User: I have an antibody Fv against the TnpV protein from Micromonosporaceae. How does it sit on the target?

Target: MNQYGSQAKRYWQKNLPRQYGQIEDPVAFFGEMGEAMAEQIDELSRQIAGPDQPGEGYLGKLGRLQMARVEAETEVMRELLPQPEDAQQVEGDPAA

Starting design: VH: QVQLVQSGAEVKKPGASVKLSCKASGFTFTRSRISWVRQAPGQGLEWMGEIRPRFGIINYAQKFQGRVTITADTSTSTAYMELSSLRSEDTAVYYCARAVRKVTLPEKPKLTNYFDSWGQGTLVTVSS VL: DIQMTQSPSSLSASVGDKVTITCHASQGSKYKFAWYQQKPGKAPKPLIYATSTPQSGVPSRFSGGGSGADYTLTISSLQPEDFATYYCQQEYKGSLTFGQGTKVEIK

Predicted structure:
């Protein structure tokens, strides 16, 4: 299970305990989710970063690629993990 | 309330271009996925492309690559679709729609992409 | 390229009938099917996503199923408001494809 699968698993345990409890095989479920997230982050980060820039030094390129990856990670997690105001919020996850 | 309100009907001659608008309300437009789908009279639905407004990332259906331009204005929460070099076969109702991605339960995390909200449609007529 | 073939292309039925519409994908599909209802002069409305999950507010008489390349939409007891055209939809490699539609008409 990659880092994204582990983050997703912890997020569901904390924020969606009833939905988490419905999962038959959490290791397999979040393993697959983590792989899907990594693939989408790689694709989105490439799209955000864009092509190499003329005259860009090594540190400049590294910074651009790192910023693109952070932004892609943020967006993919927001899109694929349930949000408090989305349909998951409407179904409710009571505090008790 | 989620709404997608489209611009009015257009009549065009072959070779012209048309630019349609789709104004969104009731959701966070910048973090959404907006698609354009058309339907010729008496025919089925045909996906044209999608935009992610936050990043300006656009995916076009291969059939329309080179003729369609999809854009968004985040300050007005409005998506646009421009189709160039119009032909009579481009006569259709053009819809904008919000795509959502859901993770299903309980066995596998199925990432599904479907259109949960549609605009009212815009008729574009291309006649010689 | 994925091809989506619905069957039948049209049917006539009476209120209370059970109706089944099938959708066949020409290539190995993923489990990413959706179904839409469209009435004349209106935009399509979502019914089913992820093969079998109903959209919120969809009456229980609508159900989806299937696996592999073959998927179904079933209306267990047809109501007057169900006379419409139905479309299946699949996502494959980032592209979306619709079936050609099935028109359900009143007998």
């Amino acid at each position: 299970m990659n880092q994204y699968g582990s983050q997703a698993k912890r997020y569901w345990q904390k924020n969606l305990p009833r939905q988490y409890g419905q999962i038959e095989d959490p290791v397999a479920f979040f393993g697959e989710m983590g792989e899907a997230m990594a693939e989408q982050i790689d694709e989105l980060s490439r799209q955000i970063a864009g092509p190499d820039q003329p005259g860009e030094g090594y540190l400049g390129k590294l910074g651009r690629l790192q910023m693109a990856r952070v932004e892609a990670e943020t967006e993919v997690m927001r899109e694929l993990l349930p949000q408090p105001e989305d349909a998951q919020q409407v179904e409710g996850d009571p505090a008790a | 309330q989620v709404q997608l309100v489209q611009s009015g009907a257009e009549v065009k001659k072959p070779g012209a271009s048309v630019k349609l608008s789709c104004k969104a309300s009731g959701f966070t437009f910048t973090r959404s996925r907006i698609s354009w789908v058309r339907q010729a009279p008496g025919q089925g639905l045909e996906w044209m492309g999608e935009i992610r407004p936050r990043f300006g990332i656009i995916n076009y259906a291969q059939k329309f690559q080179g003729r369609v331009t999809i854009t968004a204005d985040t300050s007005t929460s409005t998506a646009y679709m421009e189709l160039s070099s119009l032909r009579s076969e481009d006569t259709a109702v053009y819809y904008c729609a919000r795509a959502v991605r859901k993770v299903t339960l309980p066995e596998k995390p199925k990432l599904t992409n479907y259109f949960d909200s549609w605009g009212q449609g815009t008729l574009v007529t291309v006649s010689s | 390229d994925i091809q989506m073939t619905q069957s039948p292309s049209s049917l006539s039925a009476s209120v209370g009938d059970k109706v089944t519409i099938t959708c066949h994908a020409s290539q190995g599909s993923k489990y990413k099917f959706a179904w839409y209802q469209q009435k004349p002069g209106k935009a399509p409305k979502p019914l089913i996503y992820a093969t079998s999950t109903p959209q919120s507010g969809v009456p229980s008489r609508f159900s989806g199923g299937g696996s592999g390349a073959d998927y179904t939409l079933t209306i267990s007891s047809l109501q007057p408001e169900d006379f419409a055209t139905y479309y299946c939809q699949q996502e494959y490699k980032g592209s979306l494809t619709f079936g050609q539609g099935t028109k359900v008409e009143i007998k």

Reply: Heavy R31, R33 and R52, in CDR-H1 and CDR-H2, form salt bridges with an acidic helical patch at target E75 and E79. Nearby, heavy F55 rests against target L44, I48, E71 and E75. CDR-H3 lays V103, L105, P109 and L111 across a largely hydrophobic surface including target W12, F29, M33 and L80. Numbering is sequential along each chain. All structures and outcomes here are predictions, with no measured affinities behind them.

User: What does heavy E107P do?

Reply: It is predicted to improve binding and becomes the running best. Either residue only grazes target F29, but the pose shifts: heavy P106 gains target I23 and heavy V103 trades target W12 for L80, while heavy L105 leaves I23 and F29. Proline may help by shaping CDR-H3 or removing a charge near an acidic target.

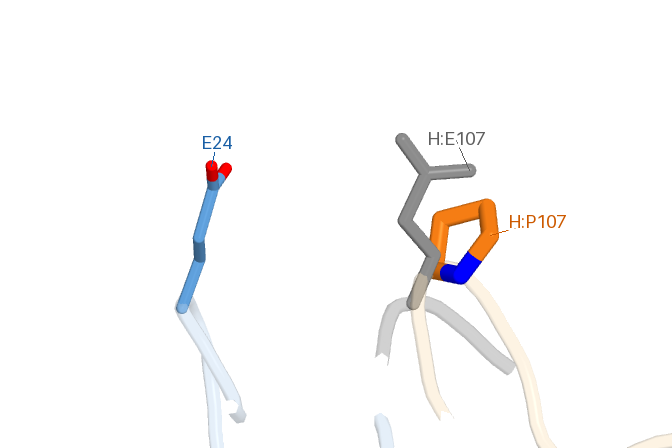
Heavy E107P near target E24, with the old side chain gray, the new one orange and target residues blue. Here and below, any dashes link polar atoms that lie close in one sampled model; the discussion ignores those that don't recur across predictions.

User: And heavy P106H with P109E?

Reply: The modelled interaction gets weaker. In CDR-H3, H106 gives up proline's contact with target I23 and only brushes F29, while E109 loses F29, E32 and M33. Glutamate probably suits this greasy patch poorly, especially beside E32, though either mutation could be responsible.

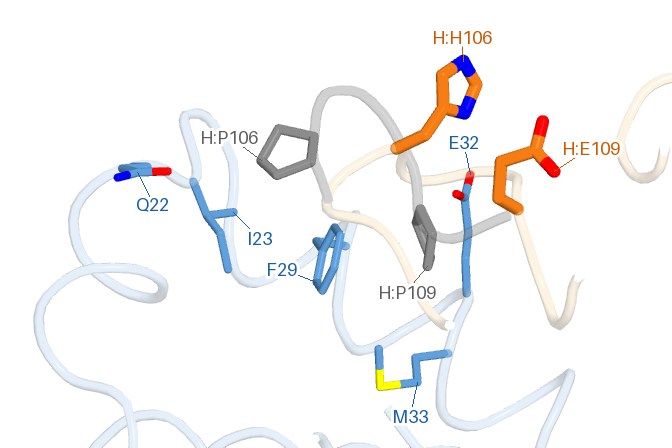
Heavy P106H and P109E with target Q22, I23, F29, E32 and M33.

User: What about heavy R31N with P106G?

Reply: Predicted affinity increases, and both join E107P in the running best. N31 gives up the salt bridge to target E75 but keeps a backbone hydrogen bond with R78, without placing a positive charge beside it. G106 makes little contact, yet in the shifted pose heavy L105 reaches target P82 and heavy P107 meets E24. Charge relief or loop flexibility might explain the gain, although heavy R54 now approaches R78.

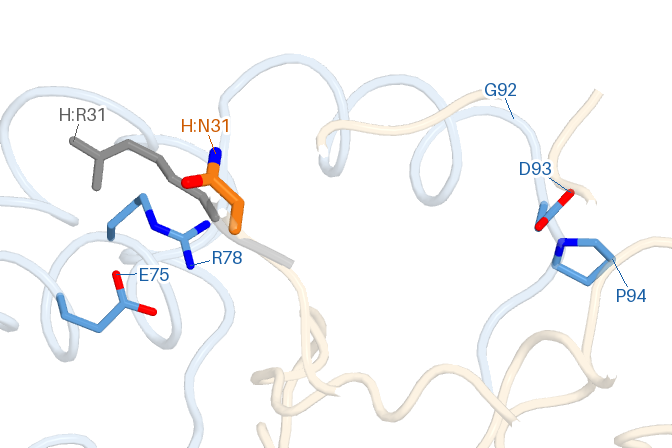
Heavy R31N with target E75, R78, G92, D93 and P94.

User: How does heavy R101P fare?

Reply: It ranks lower than the running best. This CDR-H3 arginine hydrogen-bonds to target Q40 and lies against L80, whereas proline touches only E79. The loop's new contacts with target P82 and E24 also disappear, suggesting that proline disturbs its placement.

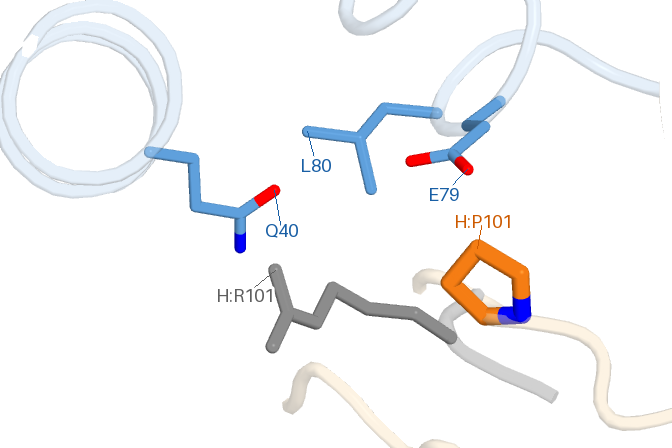
Heavy R101P with target Q40, E79 and L80.

User: Suppose heavy R52S comes with light Y31A?

Reply: Predicted binding is greatly reduced. Serine loses the arginine's salt bridges to target E75 and E79 and its contact with L44. In CDR-L1, alanine loses the tyrosine's hydrogen bond to target Q40. The lost charge pairing is a plausible cause, but this variant cannot separate the effects.

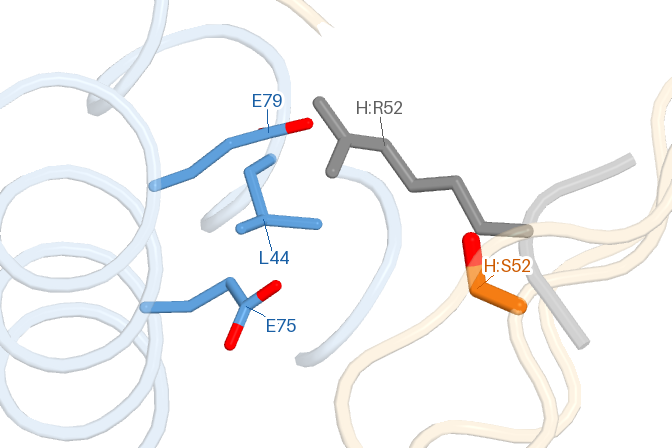
Heavy R52S with target L44, E75 and E79.

User: What happens with heavy L105W and P109G?

Reply: The modelled interaction gets much weaker. W105 retains target W12 and Q19 and adds I23, but loses leucine's contacts with P82, A87 and V90. Where P109 meets target W12, I23 and F29, glycine only skims F29 and E32. Extra bulk at one site and a missing side chain at the other may both spoil the fit.

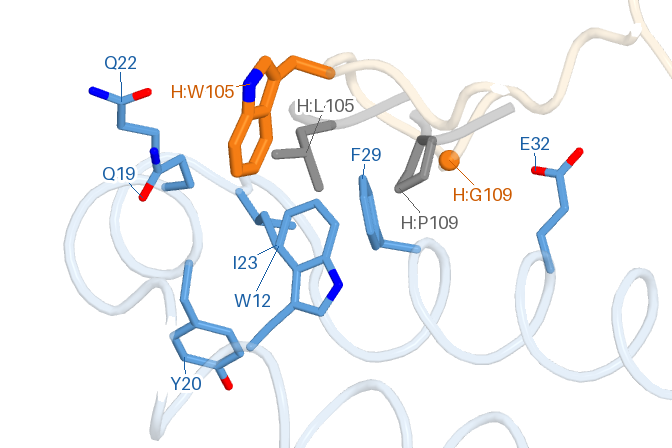
Heavy L105W and P109G with target W12, Q19, Y20, Q22, I23, F29 and E32.

User: And heavy N31I with R52D?

Reply: This variant ranks far lower, and its placement is too uncertain to read contacts from. In the running best, N31 meets target R78 and R52 pairs with E75 and E79. Aspartate facing those glutamates would be expected to repel them.

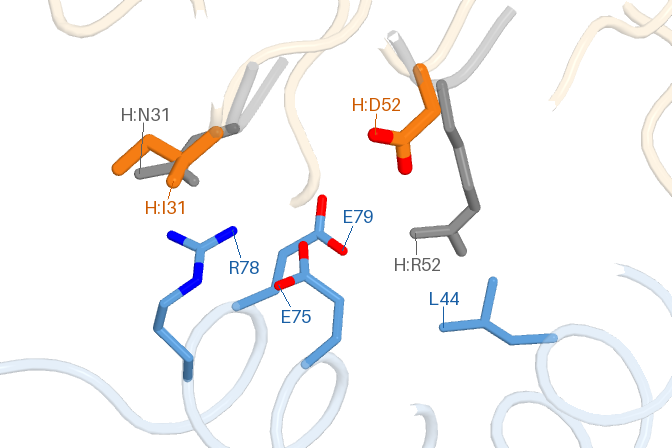
Heavy N31I and R52D with target L44, E75, R78 and E79.

User: What about heavy R52Q with R101D?

Reply: Predicted affinity decreases sharply, and no reliable pose emerges. Glutamine cannot form R52's salt bridges, while aspartate replaces the arginine at target Q40 and L80 with an acid near E79. Charge complementarity probably suffers.

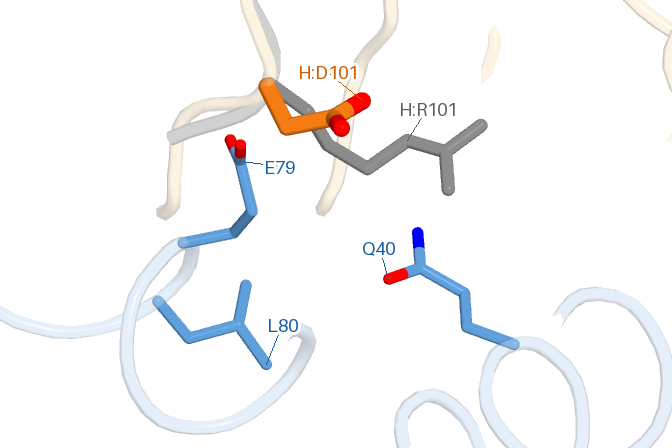
Heavy R101D with target Q40, E79 and L80.

User: How about heavy R52N with light Y31D?

Reply: The pair is predicted to impair binding severely. Heavy N52 merely grazes target E75, and light D31 loses the hydrogen bond to Q40. A short, neutral side chain seems unable to replace arginine's reach and charge, though the added acid may contribute.

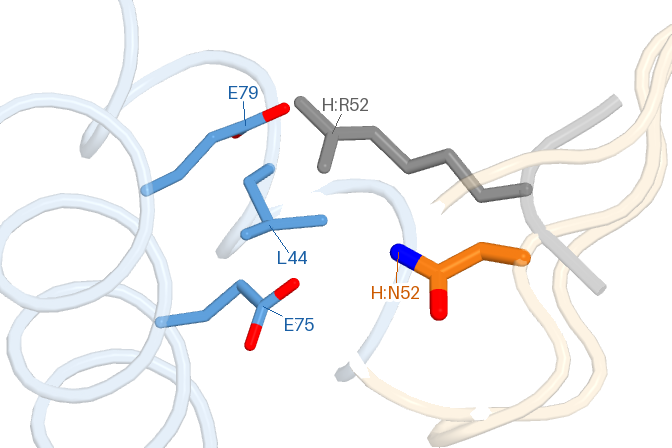
Heavy R52N with target L44, E75 and E79.

User: What do heavy R52K and F55S do together?

Reply: Predicted binding is much reduced. K52 touches target E75 but forms no salt bridge, and S55 loses the ring's contact with I48. Heavy N31 also lets go of target R78. Positive charge alone may be insufficient at heavy 52, where arginine's broad tip can span neighboring acids, but losing the ring confounds that reading.

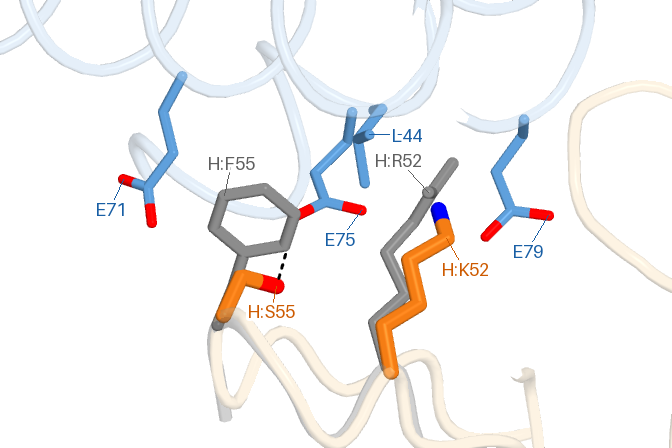
Heavy R52K and F55S with target L44, E71, E75 and E79.

User: And heavy L105V alone?

Reply: Predicted binding is essentially unchanged, so leucine stays. Valine keeps target W12 and Q19 and adds Q22, while losing P82, A87 and V90. Gains elsewhere, including a salt bridge from heavy R101 to target E79, may compensate.

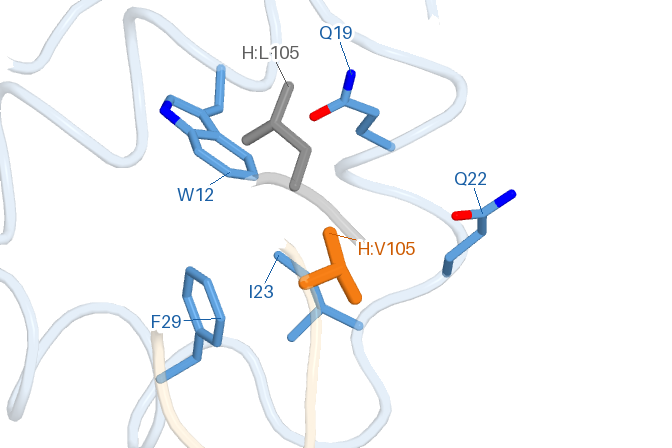
Heavy L105V with target W12, Q19, Q22, I23 and F29.

User: What about heavy F55Y with G106R?

Reply: The variant ranks far below the running best. Y55 preserves the contacts with target I48 and E75, and R106 adds a hydrogen bond to the Q22 backbone. However, the pose shifts and CDR-H3 loses target P82 and E24. These contacts do not clearly explain so large a drop.

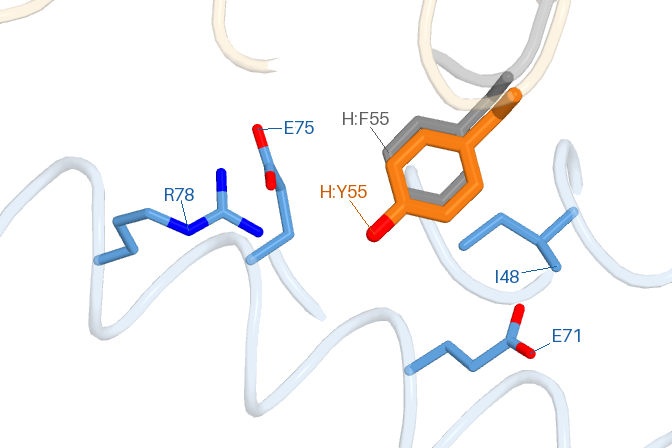
Heavy F55Y with target I48, E71, E75 and R78.

User: What does light Y31L do?

Reply: It ranks about level and is not kept. Leucine loses the hydrogen bond to target Q40 and finds no lasting contact. That bond therefore looks dispensable, pointing toward heavy R52 as the main loss when both positions change.

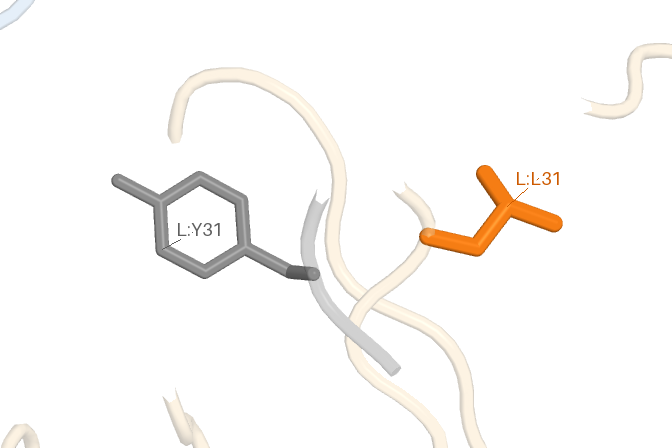
Light Y31L, with no target residue close enough to be drawn.

User: And heavy R54K with P109F?

Reply: The modelled interaction gets stronger, and both enter the running best. In CDR-H2, K54 keeps the salt bridge to target E75 and remains near R78. F109 lies against target F29, E32 and M33, where proline meets W12, I23 and F29. Heavy L105 swaps its packing against target W12 for a backbone hydrogen bond, and heavy R101 loses its bond to Q40. The ring plausibly fills the hydrophobic patch better, though neither mutation is isolated.

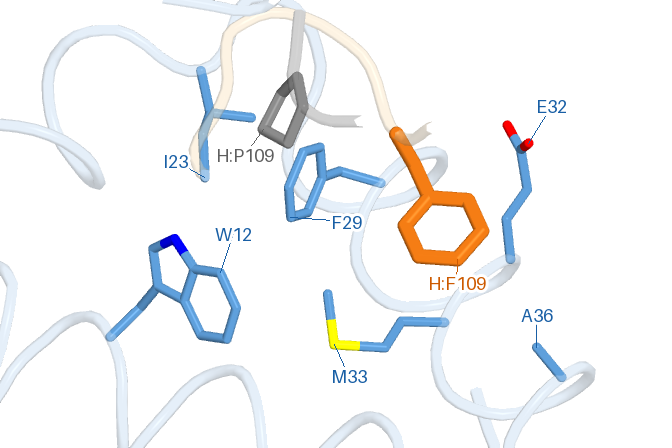
Heavy P109F with target W12, I23, F29, E32, M33 and A36.

User: How does light K30S compare?

Reply: Predicted affinity stays about the same, so lysine remains. Serine loses the CDR-L1 salt bridge to target E39, while heavy R101 regains Q40. That bridge seems to add little, or its loss is offset.

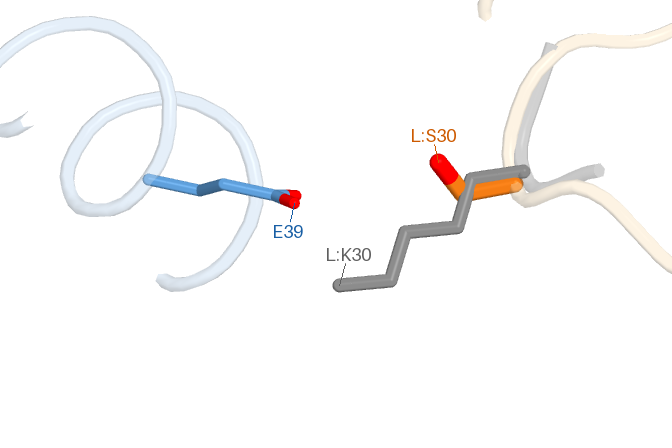
Light K30S with target E39.

User: And light K32Y?

Reply: The ranking hardly moves, and the running best stands. Neither side chain at this CDR-L1 position holds a contact with the target. Heavy R101 gains a salt bridge to target E79 without evident benefit.

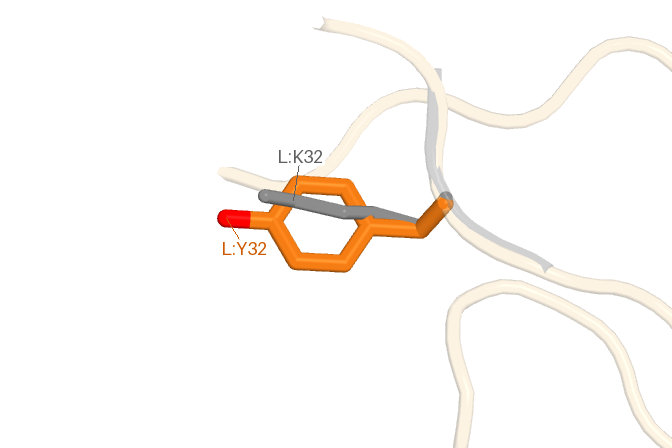
Light K32Y, with no target residue near enough to be drawn.

User: What about heavy N31S with G106M?

Reply: Predicted binding is about unchanged, and neither is kept. S31 loses the backbone hydrogen bond with target R78, while M106 settles against Q19, Q22 and I23, where glycine makes little contact. The loss and gain may cancel.

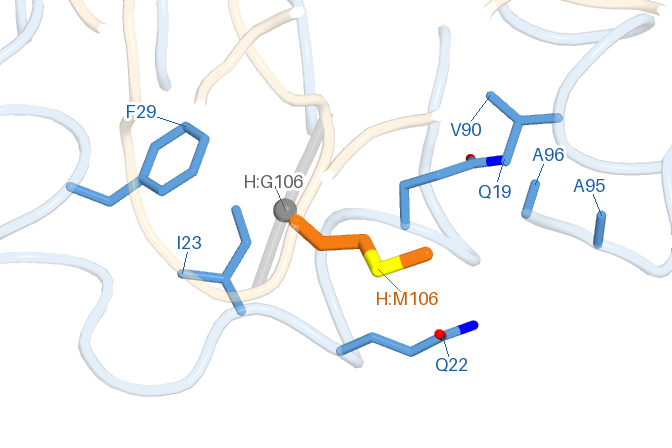
Heavy G106M with target Q19, Q22, I23, F29, V90, A95 and A96.

User: And heavy F55N with F109W?

Reply: They are predicted to impair binding. N55 hydrogen-bonds to target E75 but abandons I48 and E71, and heavy K54 loses its salt bridge. W109 keeps target F29, E32 and M33 and adds A36, although heavy L105 loses its bond with W12. Removing the CDR-H2 ring is a likely cost, but tryptophan may share the blame.

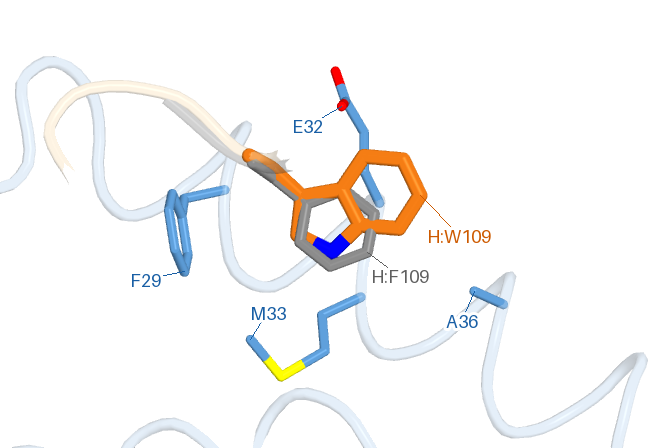
Heavy F109W with target F29, E32, M33 and A36.

User: Which design is best overall?

Reply: The one carrying heavy R31N, R54K, P106G, E107P and P109F, with the light chain unchanged. It ranks far higher than the start, and its interface is predicted with confidence.

Final design: VH: QVQLVQSGAEVKKPGASVKLSCKASGFTFTNSRISWVRQAPGQGLEWMGEIRPKFGIINYAQKFQGRVTITADTSTSTAYMELSSLRSEDTAVYYCARAVRKVTLGPKFKLTNYFDSWGQGTLVTVSS VL: DIQMTQSPSSLSASVGDKVTITCHASQGSKYKFAWYQQKPGKAPKPLIYATSTPQSGVPSRFSGGGSGADYTLTISSLQPEDFATYYCQQEYKGSLTFGQGTKVEIK

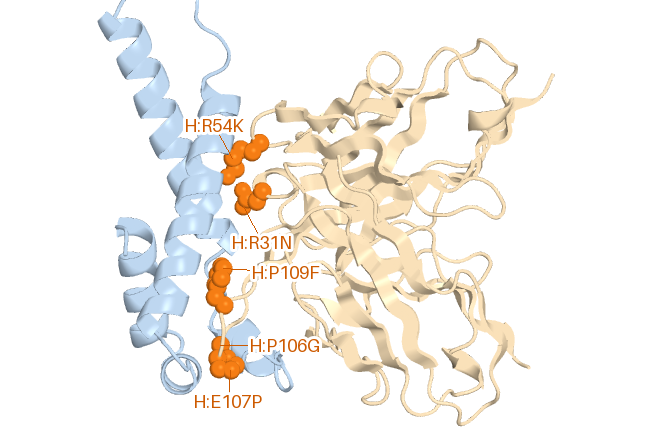
The whole final complex, with the target pale blue, the binder pale orange and side chains that differ from the start as orange spheres.

User: What does this target want from a binder?

Reply: The predictions favor positive side chains facing target E75 and E79, supplied by heavy R33, K54 and especially R52. Every variant replacing R52 ranks far lower, although each carries another mutation. Beside target R78, neutral heavy N31 fits. Heavy F55 provides a hydrophobic ring against target I48, and no variant replacing it holds level, again always with a partner mutation.

In CDR-H3, the predictions favor phenylalanine at heavy 109 against target F29 and M33, leucine or valine at 105 near Q19, and proline at 107 beside E24, with glycine a workable choice at 106. Light 30 to 32 tolerate the single mutations tried. The models argue against proline at heavy 101 and, less directly, against acids at heavy 52, 101 or 109, or pairing a bulky 105 with glycine at 109.